Ranking nanobody variants against a glyoxalase family protein

The target was a glyoxalase family protein from Actinomycetes: MDLAATRIFTDDIDGLVAFYERVTGLAANRIHPLFAELVTPSGKLAIASTQTTAAMGDSGMRAGANHSVCLDFRVDDVDAAFETLRDGGTRVVQAPADMPWGNRSLLVADPDGNLVNVFAPLGAR

The starting nanobody, numbered sequentially along its chain, was: QLQLVESGGGLVQAGGSMRLSCAASRNIEGLLAGWHRQAPGKQRELVAKILADVGEYADSVKGRFTISRDNTKNTVYLQMNSLKVEDTAVYYCAALNISSREEYWGQGTQVTVSS

Structure prediction before any mutation:
């Protein structure tokens, strides 16, 4: 068994892809105008147009409908990521802070309002 | 567990039209379907691909070729118009399961465009 990918459905695939390219520093694999993926060392993030949901029947998938999902991205330097994302016009929910559970964390929102936690362990030297 | 069978190839004069069909052994609605071609001595190249109802085309065939599908028949089509001698190749149907990354390929059908 394997968690092969997390897939986000959006009405603005180019905007969402650009955001996650800034978060990860990776180039997305644009398989089709309606579908892209980012391949990280330990997982895949898929970004798909809501136009692709017809094959899923009446699934109820809509852009911007997530209220209980947060994506966690481990980075080497949270403060450097903050500067890059802020310069790119990213909505900041919480500026970098040291959390009681041992991480330095930045909380942002993607263009669709999905929450993204950009973090590094405080003890990782 | 998914088989793809091409048909509709053959000999056609330059400037003519031809339609290729790709019959799938089961429903492929959620797959990325496409057509590739390989001319003698050349590498296989993408011709067209379709996801949902949106086609994307190689620059060399834009405006001349149209990819479409009929999900009720589990069939993908390639309409080829204004054919050129350089379109001569073996044409392969392909499908990609985006979630599993499994690729499925047909056996190919020969298209020969004579001057």
């Amino acid at each position: 068994m394997d968690l092969a990918a997390t897939r986000i459905f959006t009405d603005d695939i180019d905007g969402l892809v650009a955001f996650y390219e800034r978060v990860t520093g990776l180039a997305a694999n644009r398989i089709h105008p309606l579908f892209a993926e980012l391949v990280t060392p330990s997982g895949k993030l898929a970004i798909a147009s809501t136009q692709t949901t017809a094959a899923m029947g009446d699934s109820g998938m809509r852009a911007g409908a997530n209220h209980s999902v947060c994506l966690d991205f481990r980075v080497d330097d949270v403060d450097a990521a903050f500067e890059t994302l802020r310069d790119g016009g990213t909505r900041v929910v919480q500026a970098p802070a040291d959390m009681p559970w041992g991480n330095r964390s930045l909380l942002v929102a993607d263009p669709d309002g999905n929450l993204v936690n950009v973090f590094a362990p405080l003890g990782a030297r | 567990q998914l088989q793809l069978v091409e048909s509709g190839g053959g000999l056609v004069q330059a400037g003519g039209s031809m339609r290729l069909s790709c019959a799938a052994s089961r429903n492929i609605e959620g797959l990325l379907a496409g057509w590739h071609r390989q001319a003698p001595g050349k590498q296989r190249e993408l011709v067209a691909k379709i996801l949902a109802d949106v086609g994307e085309y190689a620059d060399s065939v834009k405006g001349r070729f149209t990819i479409s599908r009929d999900n009720t028949k589990n069939t993908v089509y390639l309409q080829m118009n204004s054919l050129k001698v350089e379109d001569t190749a073996v044409y392969y149907c392909a499908a990609l399961n985006i979630s599993s990354r499994e690729e499925y390929w047909g056996q190919g059908t020969q298209v020969t465009v004579s001057s």

All the structures and binding outcomes here were computed predictions, and none was measured.

The first candidate was I98L, in the binder's CDR3. In this variant, the predicted interaction with the target was strengthened. Isoleucine had rested against target F35, and leucine kept that contact while also reaching target I31. The two side chains differ only in their branching, so shape probably made the difference. I98L became the running best.

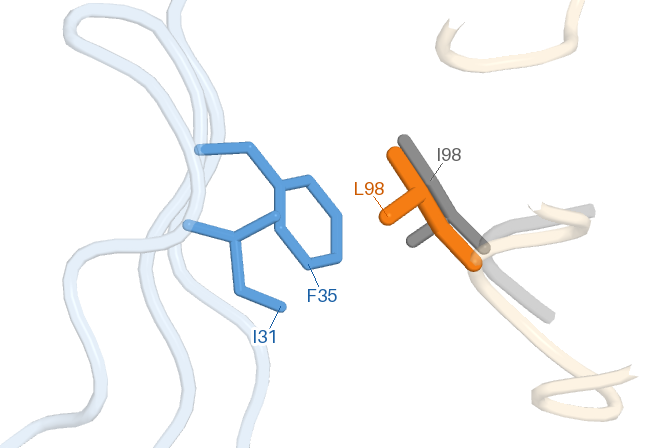
I98L beside target I31 and F35, with the old side chain in gray, the new one in orange and target residues in blue. Only one of the repeated predictions is pictured each time, with dashes for its possible hydrogen bonds; the description keeps to bonds found in a majority of the models.

Next came S99R+R101L, also in CDR3, predicted to be far looser than the running best. Binder S99 had made a hydrogen bond to target R7, and binder R101 a salt bridge to target E37. The variant could not be placed reliably on the target. Putting a positive charge near R7 may have hurt, as may losing the salt bridge, and the pair was dropped.

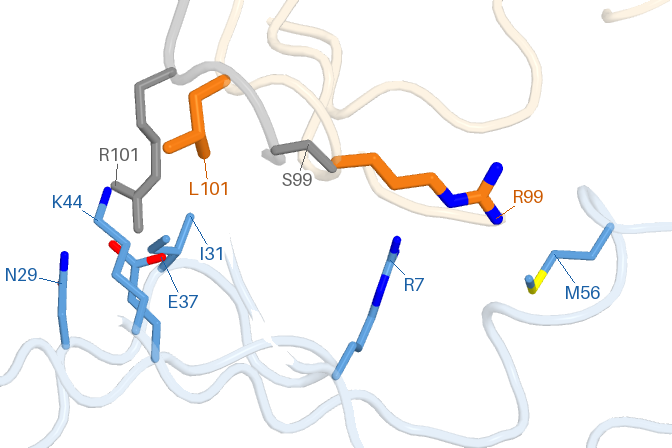
S99R+R101L, with target residues including R7, E37 and K44.

Against the running best, E29M+L32N in CDR1 lost heavily on predicted binding. Binder E29 had lain against target A55, and binder L32 against target H32. No dependable complex emerged to show new contacts. Polar asparagine might have been a poor substitute for leucine beside the histidine ring, but the swaps could not be judged separately.

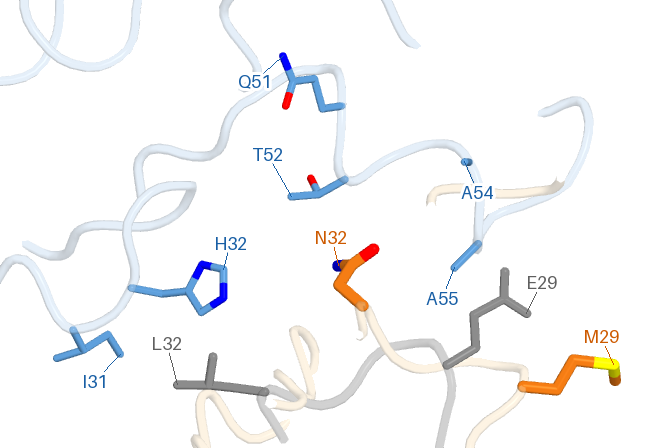
E29M+L32N, with target residues including H32, T52 and A55.

The A33T+R101S variant was predicted to perform on par with the running best. Binder position 33, in CDR1, had no consistent target contact before or after. At binder position 101, serine gave up the salt bridge to target E37 and formed a hydrogen bond to target K44. Arginine's positive charge had sat close to that lysine, so relieving the repulsion may have offset the loss. Elsewhere, binder A52 met target T52, and binder L51 left target L34. Neither swap was kept.

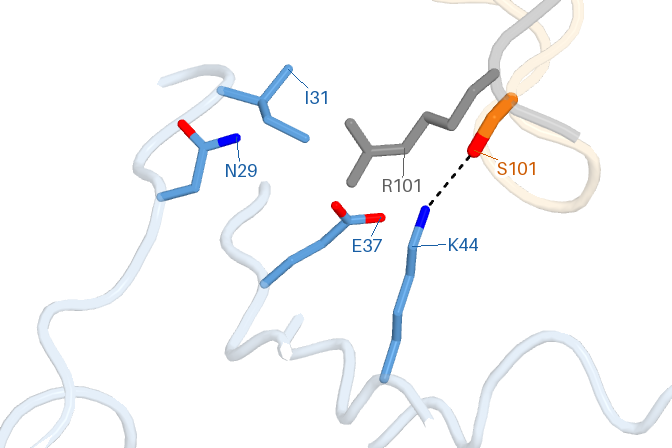
R101S, with target N29, I31, E37 and K44.

In the L32T variant, the modelled interaction was weakened. Leucine in CDR1 had nestled against target H32, whereas the shorter, more polar threonine only grazed it. Binder A52 gained a contact with target T52, apparently without making up the difference. This suggested that the histidine ring needed a nonpolar partner with enough reach, and leucine stayed.

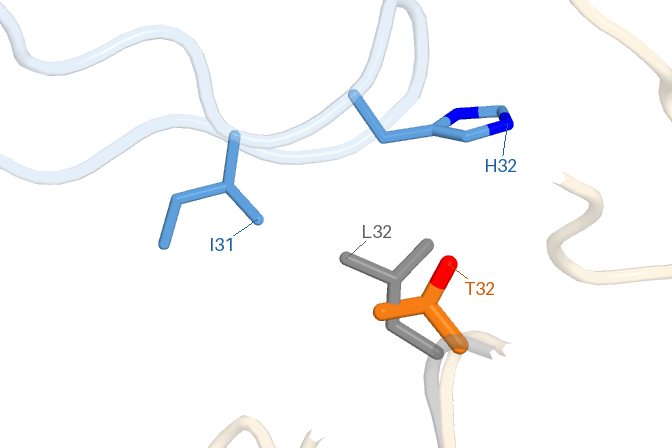
L32T, with target I31 and H32.

K49F+E56D, in CDR2, came out as looser than the running best in the prediction. Binder K49 had donated a hydrogen bond to the backbone of target I31, which a phenylalanine side chain cannot do, and the ring settled against target L34 instead. Binder E56 had leaned on target P33, while aspartate just brushed target Q51.

The whole binder also shifted. Its L46, L51 and L96 picked up target P33, A55 and I31, respectively. But binder E29 lost target A55, and binder L51 lost both its backbone hydrogen bond and its packing with target H32. The new contacts seemed a poor exchange for the old ones, and the pair was set aside.

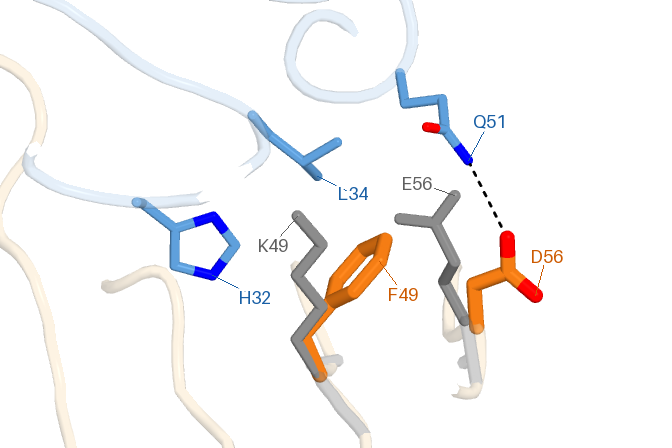
K49F+E56D, with the old binder laid onto the new pose and target H32, L34 and Q51 drawn.

Against the running best, L51F was expected to lose on binding by a wide margin. This CDR2 leucine had fitted among target H32, L34 and T52, with its backbone hydrogen bonded to H32. Phenylalanine still touched H32 and T52, but it traded L34 for target F35, and the hydrogen bond disappeared. Binder A52 also met target T52. The bulkier ring may have pushed the binder's backbone out of position, which is how a side-chain swap can cost a main-chain bond.

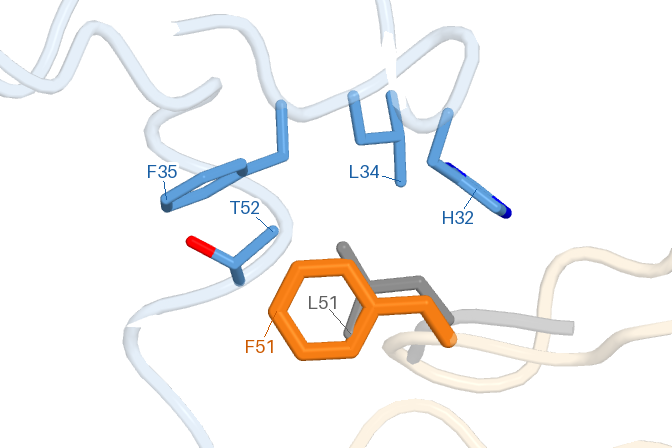
L51F, with target H32, L34, F35 and T52.

The L98E variant performed far worse than the running best in the calculations. Leucine had covered target I31 and F35, and with glutamate there was no trustworthy bound arrangement. A likely reason was the cost of stripping water from a charged group to set it against a greasy patch.

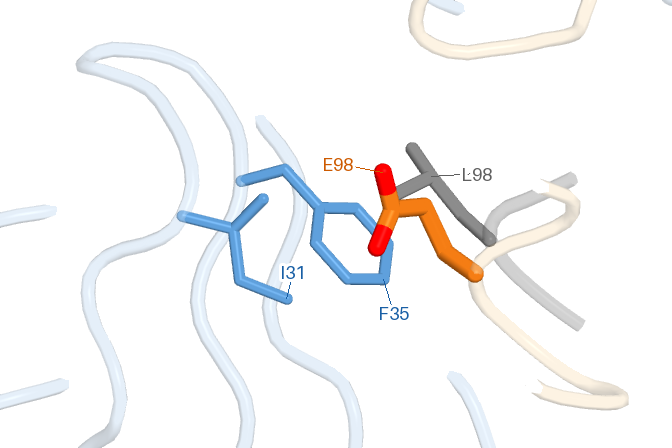
L98E, with target I31 and F35.

In the L51V+S99F variant, the predicted interaction was greatly weakened. These swaps altered both the CDR2 leucine among target H32, L34 and T52 and the CDR3 serine bonded to target R7. The resulting complex was too uncertain to read. Valine may have been too short, or phenylalanine too large, and neither was carried forward.

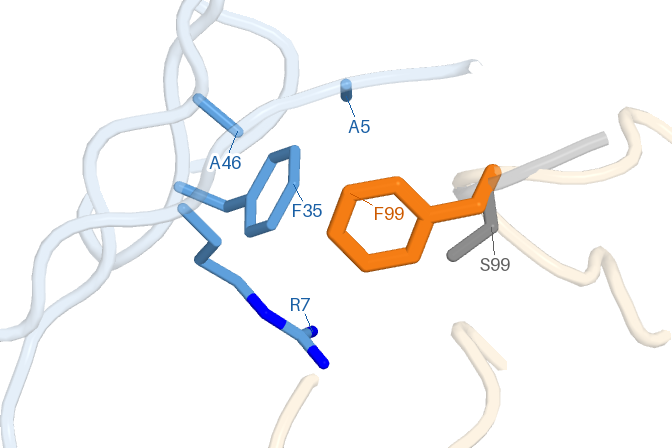
S99F, with target A5, R7, F35 and A46.

Then came G30R+L98F, computed to be much looser than the running best. Binder G30, in CDR1, had only skimmed target A55, while binder L98 had sat on target I31 and F35. Again the binder found no convincing placement. Both swaps added bulk, and replacing glycine also restricts the backbone, so either could have been responsible.

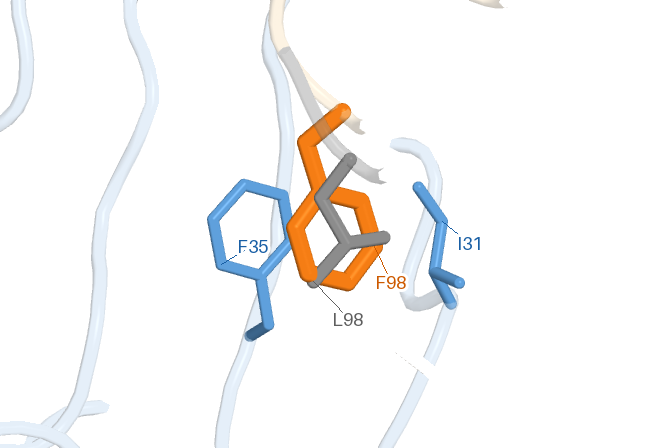
L98F, with target I31 and F35.

Against the running best, E56V won on predicted binding. Glutamate and valine at this CDR2 position both lay against target P33, so the contacts alone did not explain the gain. Proline offers a nonpolar ring and no charge to pair with, which plausibly suited valine better. The running best now carried I98L+E56V.

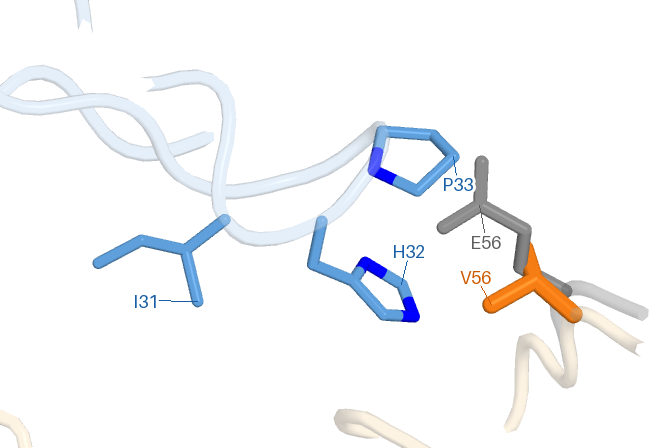
E56V, with target I31, H32 and P33.

The L98Y variant was predicted to perform worse than the running best. In this comparison, leucine and tyrosine each contacted target F35, so no lost partner accounted for the result. A large, flat ring with a hydroxyl may simply have fitted less well than a compact aliphatic chain. Leucine was retained.

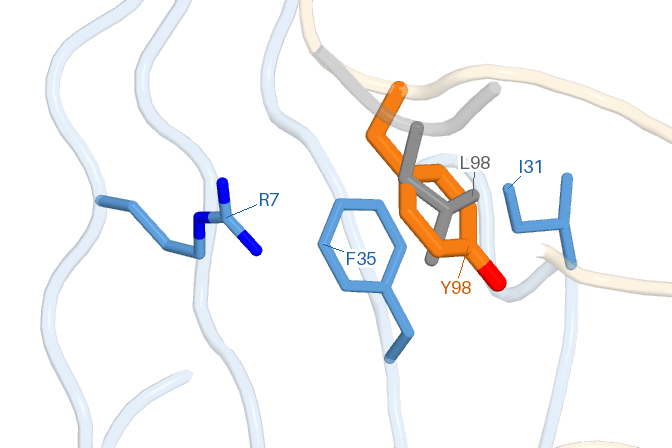
L98Y, with target R7, I31 and F35.

In the L51W variant, the computed interaction was sharply weakened. Where leucine had engaged target H32, L34 and T52, tryptophan left no reliable complex to inspect. Together with the phenylalanine result, this suggested that the site had little room for an aromatic side chain.

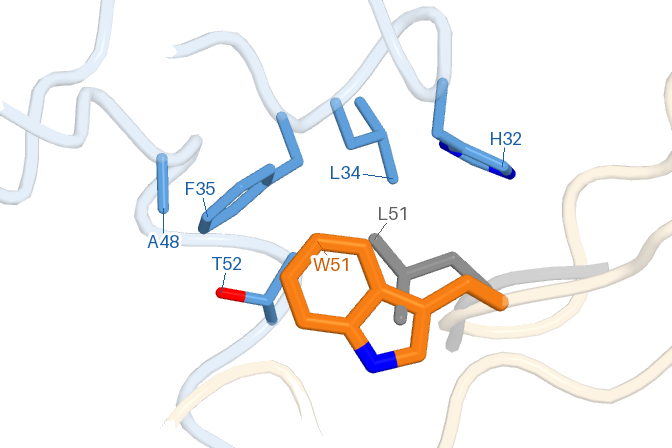
L51W, with target H32, L34, F35, A48 and T52.

E29Q was, by prediction, about indistinguishable from the running best. Glutamine rested on target A55, in a helix, just as glutamate had. The negative charge at this CDR1 position therefore seemed to matter little. The swap was not adopted.

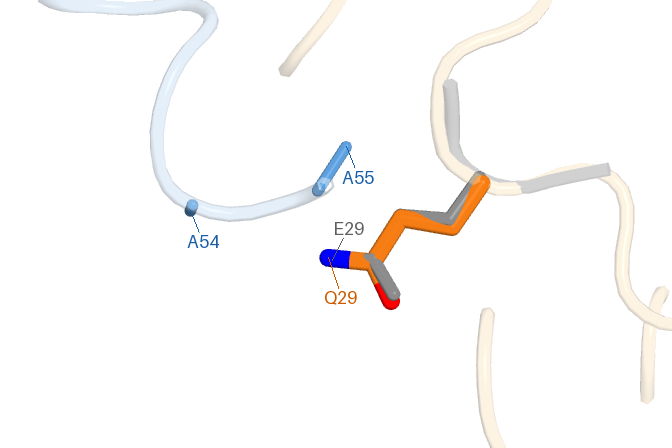
E29Q, with target A54 and A55.

Against the running best, L31M+S99I came out ahead on predicted binding. Binder position 31, in CDR1, made no lasting target contact as either leucine or methionine. At binder position 99, serine's hydrogen bond to target R7 gave way to isoleucine packing against that residue. Arginine has a hydrocarbon stem that can accept a nonpolar neighbor, which might explain the gain, although an indirect effect of the methionine could not be excluded. Both swaps joined the running best.

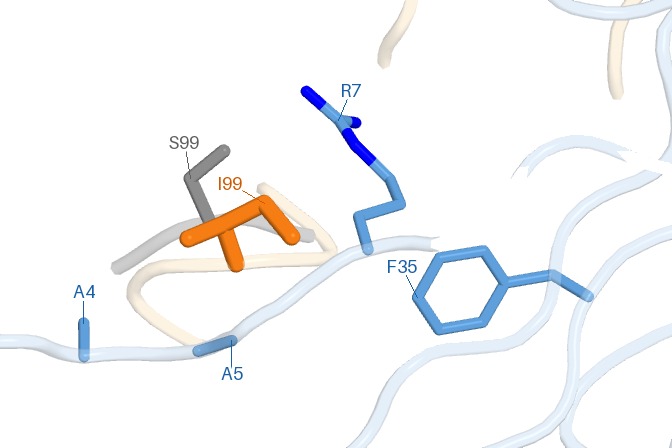
S99I, with target A4, A5, R7 and F35.

The G30W+V56N variant performed worse than the running best in the prediction. Despite its size, tryptophan made only glancing contact with target A55, as glycine had. Asparagine remained against target P33, so the contacts gave no clear explanation. A polar amide beside the proline could have been the cost, as could strain in CDR1. Neither swap was kept.

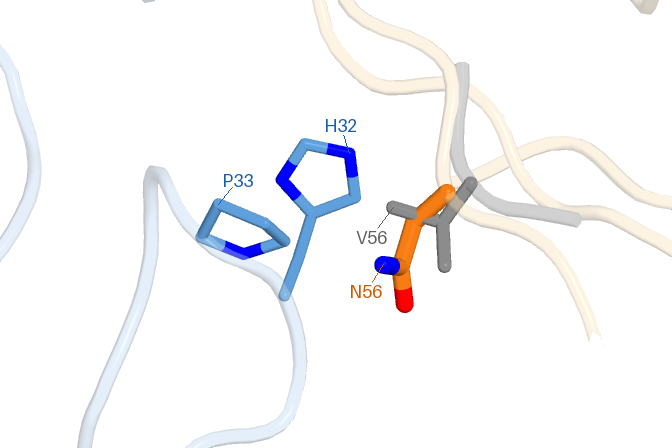
V56N, with target H32 and P33.

The best design overall carried L31M+E56V+I98L+S99I. It ranked far above the start in predicted binding, and its interface was modelled with moderate confidence.

Its sequence was: QLQLVESGGGLVQAGGSMRLSCAASRNIEGMLAGWHRQAPGKQRELVAKILADVGVYADSVKGRFTISRDNTKNTVYLQMNSLKVEDTAVYYCAALNLISREEYWGQGTQVTVSS

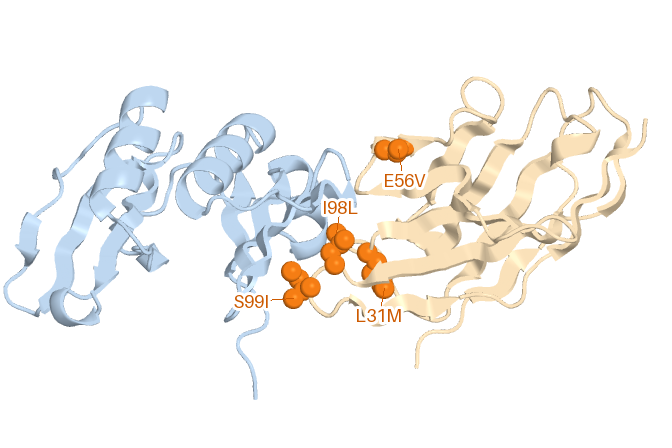
The whole final complex, with the target in pale blue, the binder in pale orange and the side chains that differ from the start as orange spheres.

So what did this target want from a binder? The predictions favored a close, largely nonpolar fit around the target's stretch from I31 to F35. Binder L51 and V54 made backbone hydrogen bonds to target H32 and lay against H32 and L34, while binder L32 flanked the histidine and binder K49 bonded to the backbone of target I31. Leucine was the preferred side chain at binder positions 32, 51 and 98, and valine at 56, facing target P33. Isoleucine at binder position 99, against target R7, was favored in company with methionine at 31.

Charge looked more negotiable at binder position 29, which tolerated glutamine, and at 101, where serine tied with arginine when paired with A33T. The predictions argued against aromatic rings at binder position 51, glutamate or tyrosine at 98, and a short polar residue at 32. Replacing binder K49 or enlarging binder G30 also looked risky, though only in paired swaps. On the whole, they favored medium-sized aliphatic side chains that left the backbone hydrogen bonds intact.